Side-chain swaps in a nanobody against a Rhizobium quinol monooxygenase

The target was a quinol monooxygenase from an unclassified Rhizobium, possibly a single domain of the full protein.

Target sequence: MKRPYKFIVTIELVPGTRDEILARAPDVQARTRAETGCLSYDCFTCTDDPNRLVFVEAWRDETAYAEHLLQEHTQRFLEFYEPFHRSFIFETITADT

The site combined a helical surface, running from Glu62 to Glu82 of the target, with strand residues including its Tyr5, Phe7, Val9, Phe88 and Phe90. The binder was a 119-residue nanobody, numbered sequentially along its chain rather than by an antibody scheme.

Starting binder: QVQLQESGGGLVQAGGSLRLSCAASGTISSFYGMGWYRQAPGKQREWVAGIFLYDLTLYADFVKGRFTISRDNAKNTVFLQMNSLKPEDTAVYYCNRVEYNDDLGDRPWGKGTQVTVSS

All structures and binding effects described here were computed, not measured in a laboratory. Each mutant was compared with the parent sequence, meaning the best design up to that point. Swaps always refer to the binder, as do residues not identified as the target's.

The first mutant was p.Tyr32Ser/p.Phe52Tyr/p.Leu53Pro/p.Tyr100Lys. Tyr32 in CDR1 had hydrogen-bonded to target Glu79, Phe52 and Leu53 in CDR2 shared target Leu69, and Tyr100 in CDR3 lay against target Leu70 and Gln71. Bearing these substitutions, the binder was predicted to bind far less strongly. Ser32 made no lasting contact, Lys100 only grazed the target, and Tyr54 lost target Phe7. The shortened side chain at 32 or the backbone constraint of Pro53 may have been responsible.

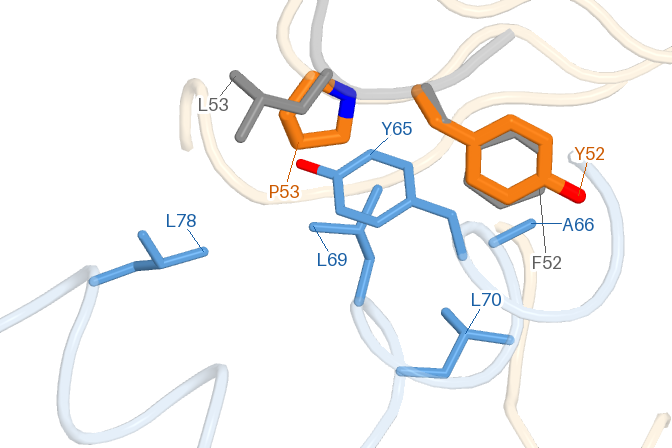
p.Phe52Tyr/p.Leu53Pro near target Ala66, Leu69 and Leu70, with old side chains gray, new ones orange and target residues blue. Only one of the repeated predictions is pictured each time, with dashes for its possible hydrogen bonds; the text follows the consensus of the predictions, so the two can differ.

In p.Leu58Tyr/p.Tyr100Trp, the CDR2 leucine had rested on target Glu62, Thr63 and Ala66, and the tyrosine on target Leu70 and Gln71. Introduced into the binder, the pair severely compromised predicted affinity. No reliable pose emerged, so crowding by the larger rings was only a guess.

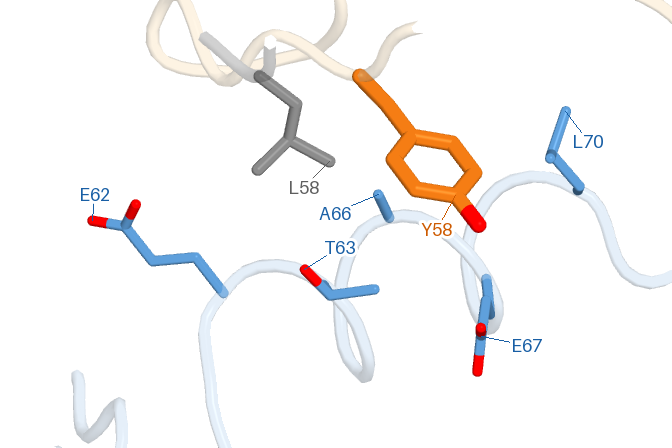
p.Leu58Tyr near target Glu62, Thr63 and Ala66.

The mutant p.Ser30Lys/p.Tyr32Lys/p.Phe52Tyr/p.Tyr100Lys changed a CDR1 serine without a steady partner, along with the residues touching target Glu79 (Tyr32), Ala66 and Leu69 (Phe52), and Leu70 and Gln71 (Tyr100). With these swaps made, predicted binding went up, and this became the parent sequence. Lys30 hydrogen-bonded to target His85, while Lys32 formed a salt bridge with target Glu79 and a hydrogen bond to target Gln75. Tyr52 kept the old contacts and Lys100 touched only lightly. Both had also appeared in the first mutant, so a positive charge facing the acidic helix was a plausible, though unisolated, source of the gain.

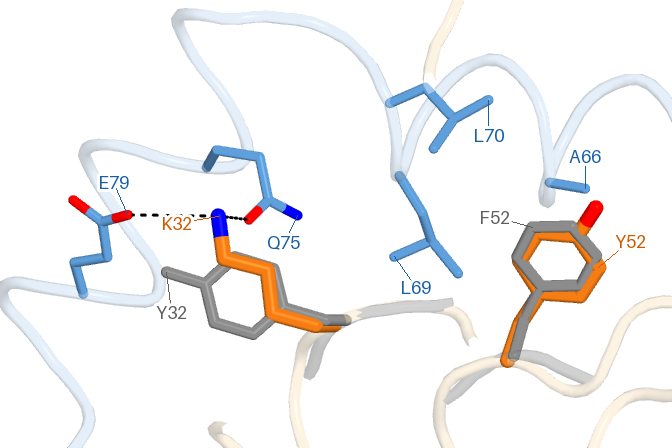
p.Phe52Tyr/p.Tyr32Lys near target Ala66, Leu69, Gln75 and Glu79.

The single swap p.Leu56Tyr replaced a CDR2 leucine that sat against target Tyr5, Glu62 and Tyr65. By the model's reckoning, this variant was a far weaker binder than the parent sequence. Tyr56 made contacts of its own, including a hydrogen bond to the backbone of target Glu62, but neighbouring Tyr54 lost target Val9, Tyr65 and Phe90. The bigger ring apparently gained its place at the expense of a more valuable hydrophobic fit.

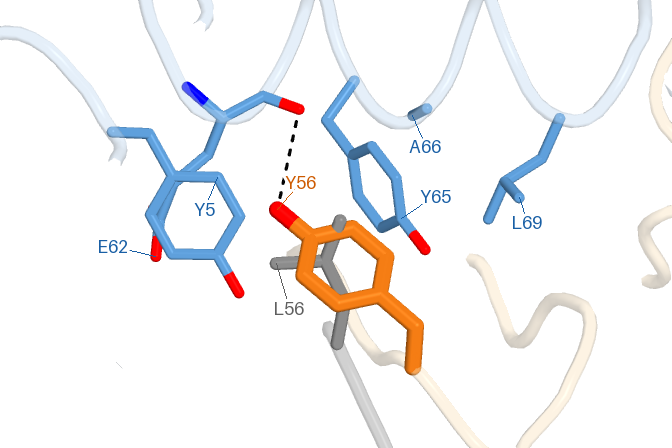
p.Leu56Tyr near target Tyr5, Glu62 and Tyr65.

The reversion p.Lys30Ser removed the lysine that hydrogen-bonded to target His85. Bearing this substitution, the binder had about the same predicted strength, and the parent sequence kept Lys30. Ser30 found no steady partner. The bond was evidently worth little, and the earlier gain probably came from the other swaps.

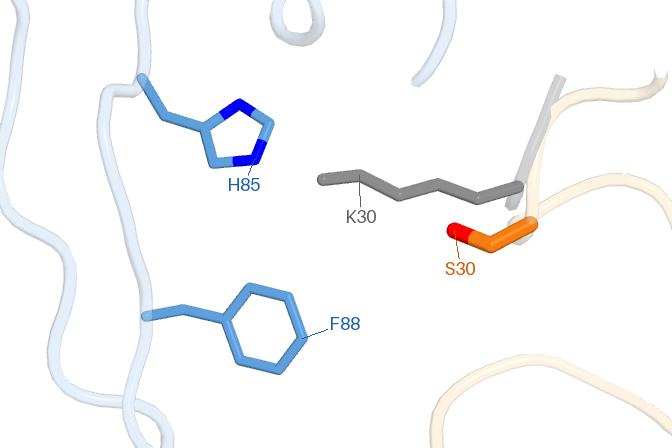
p.Lys30Ser near target His85 and Phe88.

In CDR3, p.Val98Trp/p.Lys100Val replaced a valine resting on target Leu70 and a lysine brushing target Leu70 and Gln71. Introduced together, the swaps left predicted affinity badly compromised. The model could not place the binder with confidence. Tryptophan may have been too large for the valine's space, but no dependable contacts were available to confirm it.

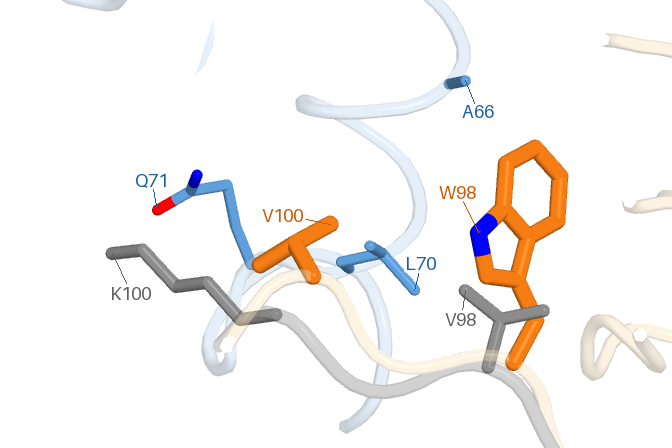
p.Val98Trp/p.Lys100Val laid onto the earlier design's pose, near target Ala66, Leu70 and Gln71.

In p.Phe31Thr/p.Leu58Arg, the CDR1 phenylalanine had lain among target Leu78, Tyr81, Glu82 and His85, and the leucine against target Glu62. When both swaps were made, predicted binding went down. Arg58 gained a salt bridge to target Glu62 and a hydrogen bond to target Thr63, but Thr31 reached only target Leu78. New polar bonds, which must compete with water, probably could not repay the lost aromatic packing.

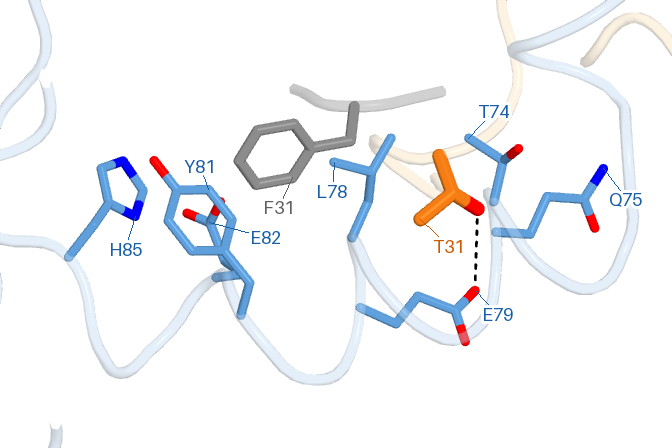
p.Phe31Thr near target Leu78, Tyr81, Glu82 and His85.

The CDR3 pair p.Glu99Val/p.Asn101Lys changed a glutamate that skimmed target Leu70 and an asparagine with no steady contact. The model reckoned this variant a stronger binder, and it became the parent sequence. Neither new residue touched the target more than its predecessor, but Lys100 between them settled onto target Leu70 and Gln71. A better-positioned loop or a more positive charge near an acidic site might have helped.

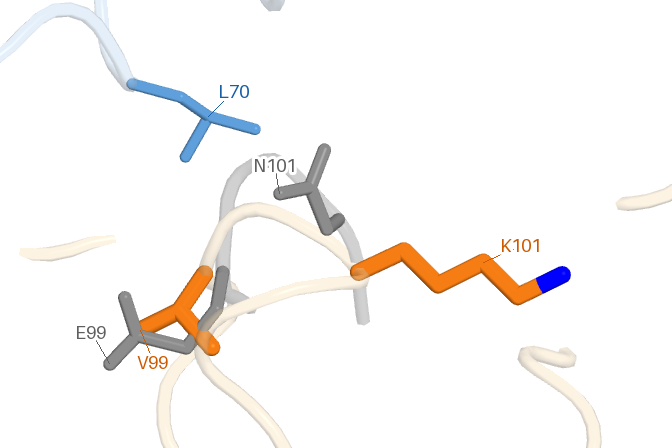
p.Glu99Val/p.Asn101Lys near target Leu70.

The mutant p.Ser29Ala/p.Phe31Tyr/p.Leu56Ile/p.Leu58Thr altered a CDR1 serine hydrogen-bonded to target Glu82, the phenylalanine spanning target Leu78 to Phe88, and the leucines by target Glu62. Bearing these substitutions, the binder was expected to bind much less strongly. The pose shifted, Ala29 lost its bond, and Tyr31 moved to target Glu79 and Glu82. Lys32 lost its salt bridge and Tyr54 left target Phe7. The damage seemed to be spread across the interface, with no single swap identifiable as the cause.

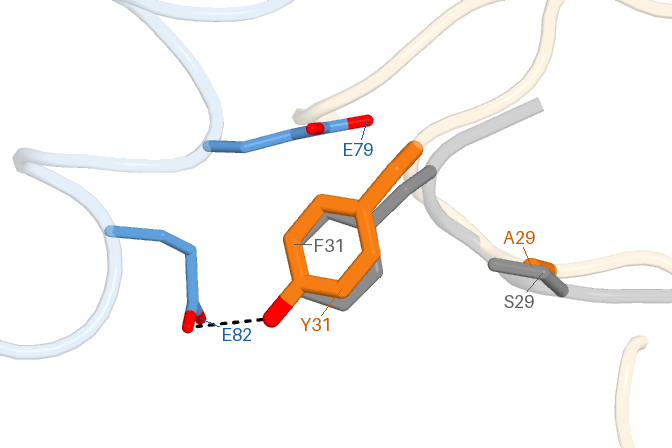
p.Ser29Ala/p.Phe31Tyr near target Glu79 and Glu82, with the old binder laid onto the new pose.

In p.Tyr54Ile/p.Arg97Asn, the CDR2 tyrosine had nestled among target Phe7, Val9, Tyr65, Phe88 and Phe90, and the CDR3 arginine had hydrogen-bonded to target Gln75. Introduced into the binder, these swaps gave a greatly compromised predicted affinity. Ile54 retained only target Phe90, Asn97 had no steady partner, and Leu56 lost target Tyr5. A short, branched side chain probably could not fill this aromatic pocket, although the lost arginine may also have counted.

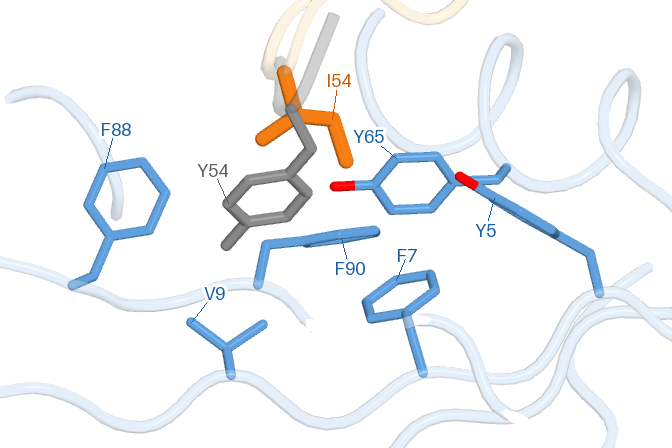
p.Tyr54Ile near target Phe7, Val9, Tyr65, Phe88 and Phe90.

The mutant p.Lys32Leu/p.Tyr54His/p.Leu56Ile/p.Lys100Arg changed the salt bridge to target Glu79, the pocket tyrosine, the leucine on target Tyr5 and Glu62, and the lysine on target Leu70 and Gln71. Making these swaps sent predicted binding down. In a shifted pose, Leu32 only grazed target Gln75, His54 kept just target Phe88, and Ile56 moved onto target Phe88 and Phe90. Arg100 still met target Leu70. Losing the charge at 32 and putting a smaller, more polar ring in the pocket were both plausible costs.

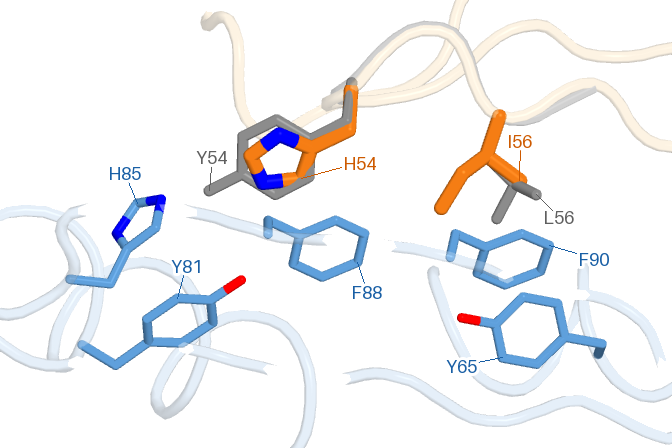
p.Tyr54His/p.Leu56Ile near target Tyr65, Phe88 and Phe90, with the old binder laid onto the new pose.

The swap p.Gly33Pro replaced a CDR1 glycine that had no steady contact with the target. By the model's reckoning, the variant was a stronger binder, and it became the parent sequence. Pro33 rested on target Leu70, and the backbone of Phe31 gained a hydrogen bond to target Gln75. Proline likely supplied a compact nonpolar surface while holding the loop in a useful shape.

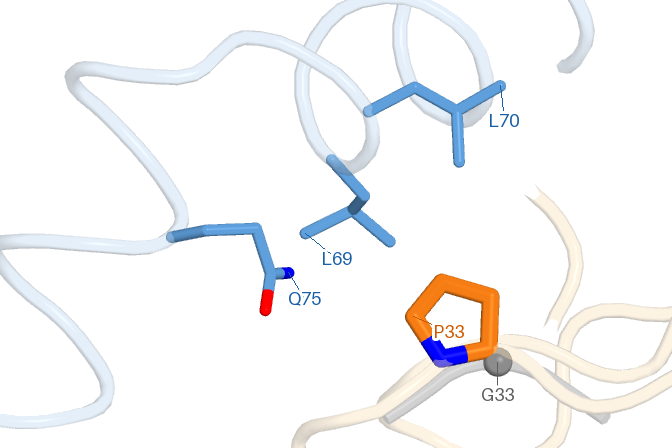
p.Gly33Pro near target Leu69, Leu70 and Gln75.

In p.Tyr52Phe/p.Leu56Pro/p.Leu58Tyr/p.Val99Tyr, Tyr52 had covered target Ala66 and Leu69, and Leu56 target Tyr5 and Glu62, while Leu58 and Val99 made only glancing contacts. Bearing these substitutions, the binder was predicted to bind far more weakly. No trustworthy pose was found, as with the earlier mutant containing Tyr58. That made the ring a suspect, though Pro56 could also have distorted CDR2.

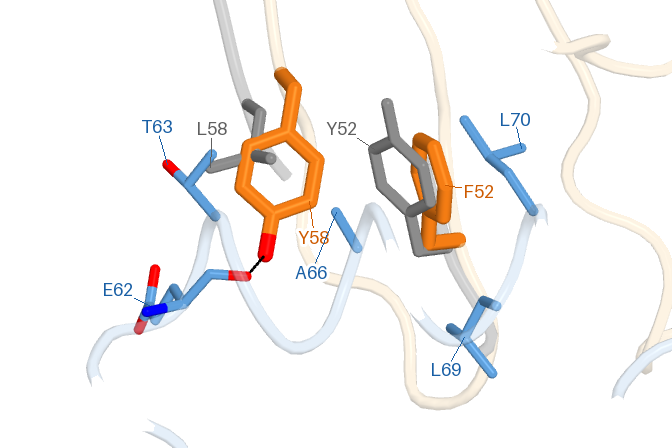
p.Tyr52Phe/p.Leu58Tyr near target Glu62, Thr63, Ala66 and Leu69.

The mutant p.Lys30Leu/p.Phe31Tyr/p.Tyr54Trp/p.Leu58Ile changed the lysine on target His85 and Phe88, the phenylalanine between target Leu78 and His85, the pocket tyrosine, and the leucine skimming target Glu62, Thr63 and Ala66. Introduced together, the swaps compromised predicted affinity. Leu30 lost contact and Ile58 touched target Glu62. Tyr31 and Trp54 added hydrogen bonds to target His85 and Tyr65 respectively, but Trp54 missed target Phe7. The contacts did not clearly explain the decline.

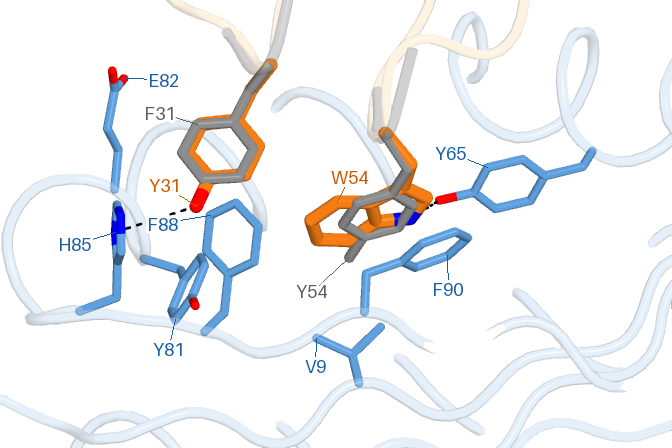
p.Phe31Tyr/p.Tyr54Trp near target Val9, Tyr65, Tyr81, His85 and Phe88.

Both residues changed in p.Val98Asp/p.Lys100Ser had rested on target Leu70. With these swaps in place, predicted binding fell. Asp98 stayed against that leucine, while Ser100 scarcely reached it. A carboxylate is a poor partner for a nonpolar side chain, and the pair also made the loop more negative, so either effect could have contributed.

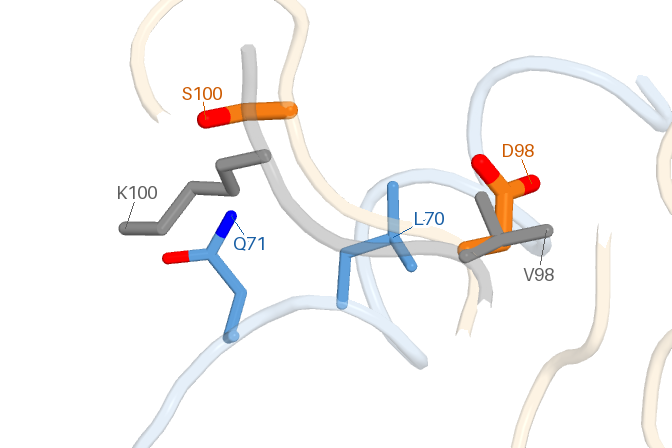
p.Val98Asp/p.Lys100Ser near target Leu70 and Gln71.

The pair p.Tyr54Trp/p.Leu56Ile replaced the tyrosine in the aromatic pocket and the leucine on target Tyr5 and Glu62. The model rated this variant a far weaker binder than the parent sequence. The pose shifted, carrying Trp54 over to target Ile11, Leu78, Tyr81, His85 and Phe88, and Ile56 to target Leu69 and Phe88. Every mutant containing Ile56 had shifted, whereas Trp54 without it had not. Branching close to the backbone at 56 therefore seemed a likely disturbance.

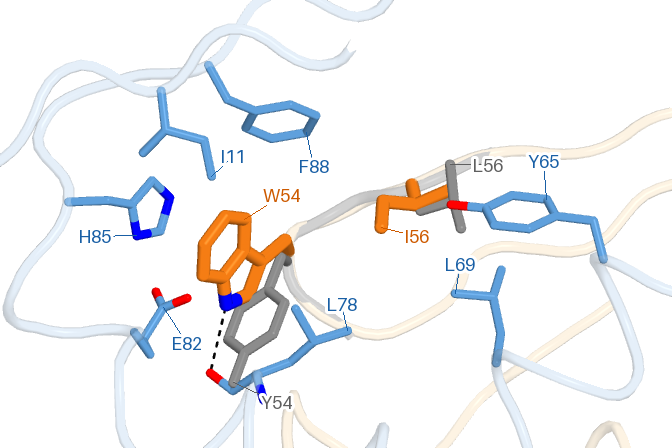
p.Tyr54Trp/p.Leu56Ile near target Ile11, Leu69, Leu78 and Phe88, with the old binder laid onto the new pose.

The swap p.Lys30Arg exchanged the lysine that touched target His85 and Phe88 for another basic residue. Bearing it, the binder bound with essentially unchanged predicted strength, and Lys30 stayed. Arg30 kept target Phe88 but lost the hydrogen bond, which again appeared dispensable.

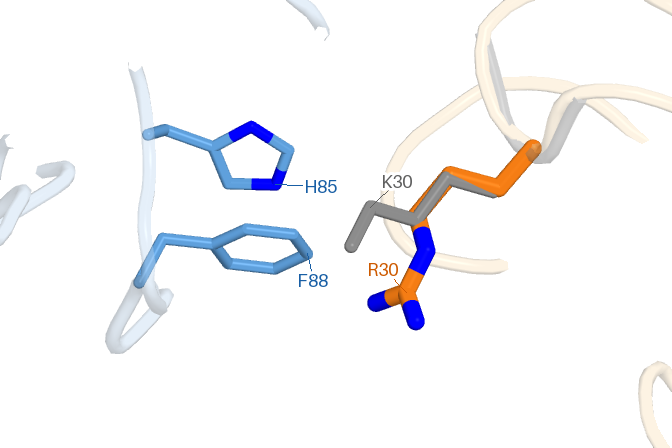
p.Lys30Arg near target His85 and Phe88.

In p.Lys30Phe/p.Pro33Met/p.Tyr52Phe/p.Val99Ile, the lysine had touched target His85 and Phe88, the tyrosine target Ala66 and Leu69, and the proline and, faintly, the valine target Leu70. Introduced into the binder, the set lowered predicted affinity. Phe52 and Ile99 kept the old contacts, Phe30 had no steady partner, and Met33 moved to target Leu69 and Gln75. Both Phe31 and Lys32 lost their hydrogen bonds to target Gln75, consistent with proline having organised the loop.

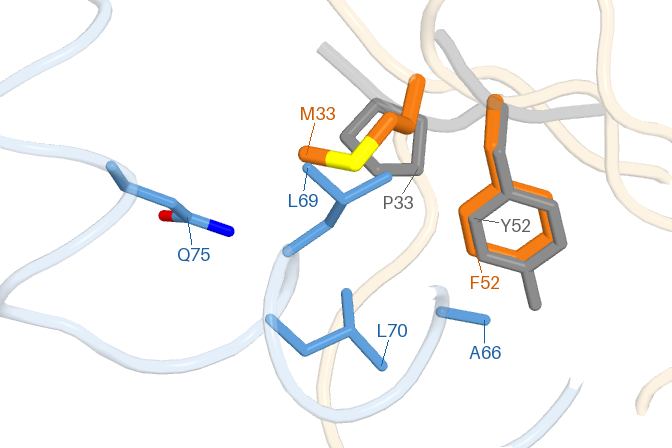
p.Pro33Met/p.Tyr52Phe near target Ala66, Leu69, Leu70 and Gln75.

The CDR3 pair p.Lys101Asp/p.Arg107Leu changed residues with no steady target contact. When it was made, predicted binding stayed about level, and the parent sequence was retained. Neither replacement engaged the target. That such a large loss of positive charge mattered so little argued against net charge as the explanation for the earlier CDR3 gain.

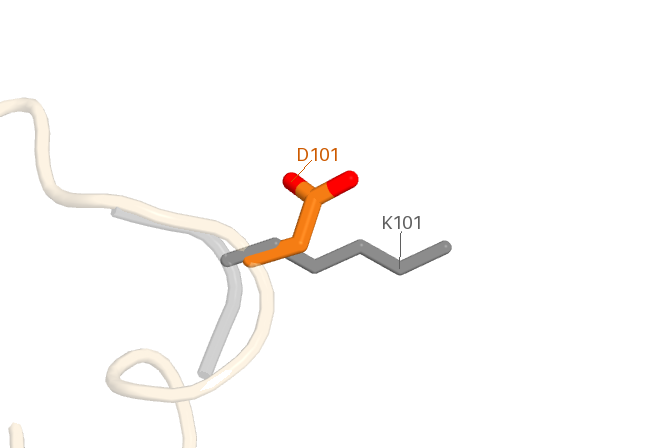
p.Lys101Asp, with no target residue close enough to be drawn.

The best design overall was p.Ser30Lys/p.Tyr32Lys/p.Gly33Pro/p.Phe52Tyr/p.Glu99Val/p.Tyr100Lys/p.Asn101Lys. It was predicted to bind far better than the starting nanobody, with a confidently modelled interface.

Final binder: QVQLQESGGGLVQAGGSLRLSCAASGTISKFKPMGWYRQAPGKQREWVAGIYLYDLTLYADFVKGRFTISRDNAKNTVFLQMNSLKPEDTAVYYCNRVVKKDDLGDRPWGKGTQVTVSS

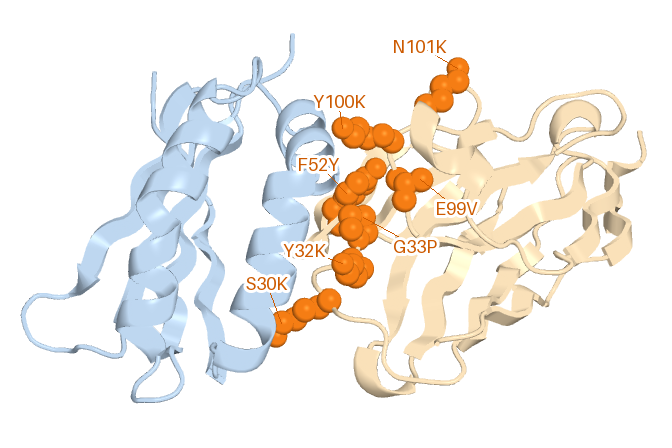
The whole final complex, with the target pale blue, the binder pale orange and side chains that differ from the start as orange spheres.

The predictions favored an interface built on Tyr54 in the pocket of target Phe7, Val9, Tyr65, Phe88 and Phe90, with leucine beside it at 56, and on Phe31 against target Leu78, Tyr81, Glu82 and His85. They also favored lysine at 32 for target Glu79 and Gln75. Target Leu69 and Leu70 were best covered by an aromatic ring at 52, Leu53, Pro33, a small nonpolar residue at 98 and the long chain of Lys100. Positions 30, 101 and 107 looked tolerant. The clearest swap to avoid was tyrosine at 56. On evidence from combined swaps, the predictions also disfavored isoleucine there, replacement of Phe31 or Tyr54, large rings at 58 or 98, and an acid against target Leu70. Extra hydrogen bonds did not rescue mutants that disturbed the aromatic packing.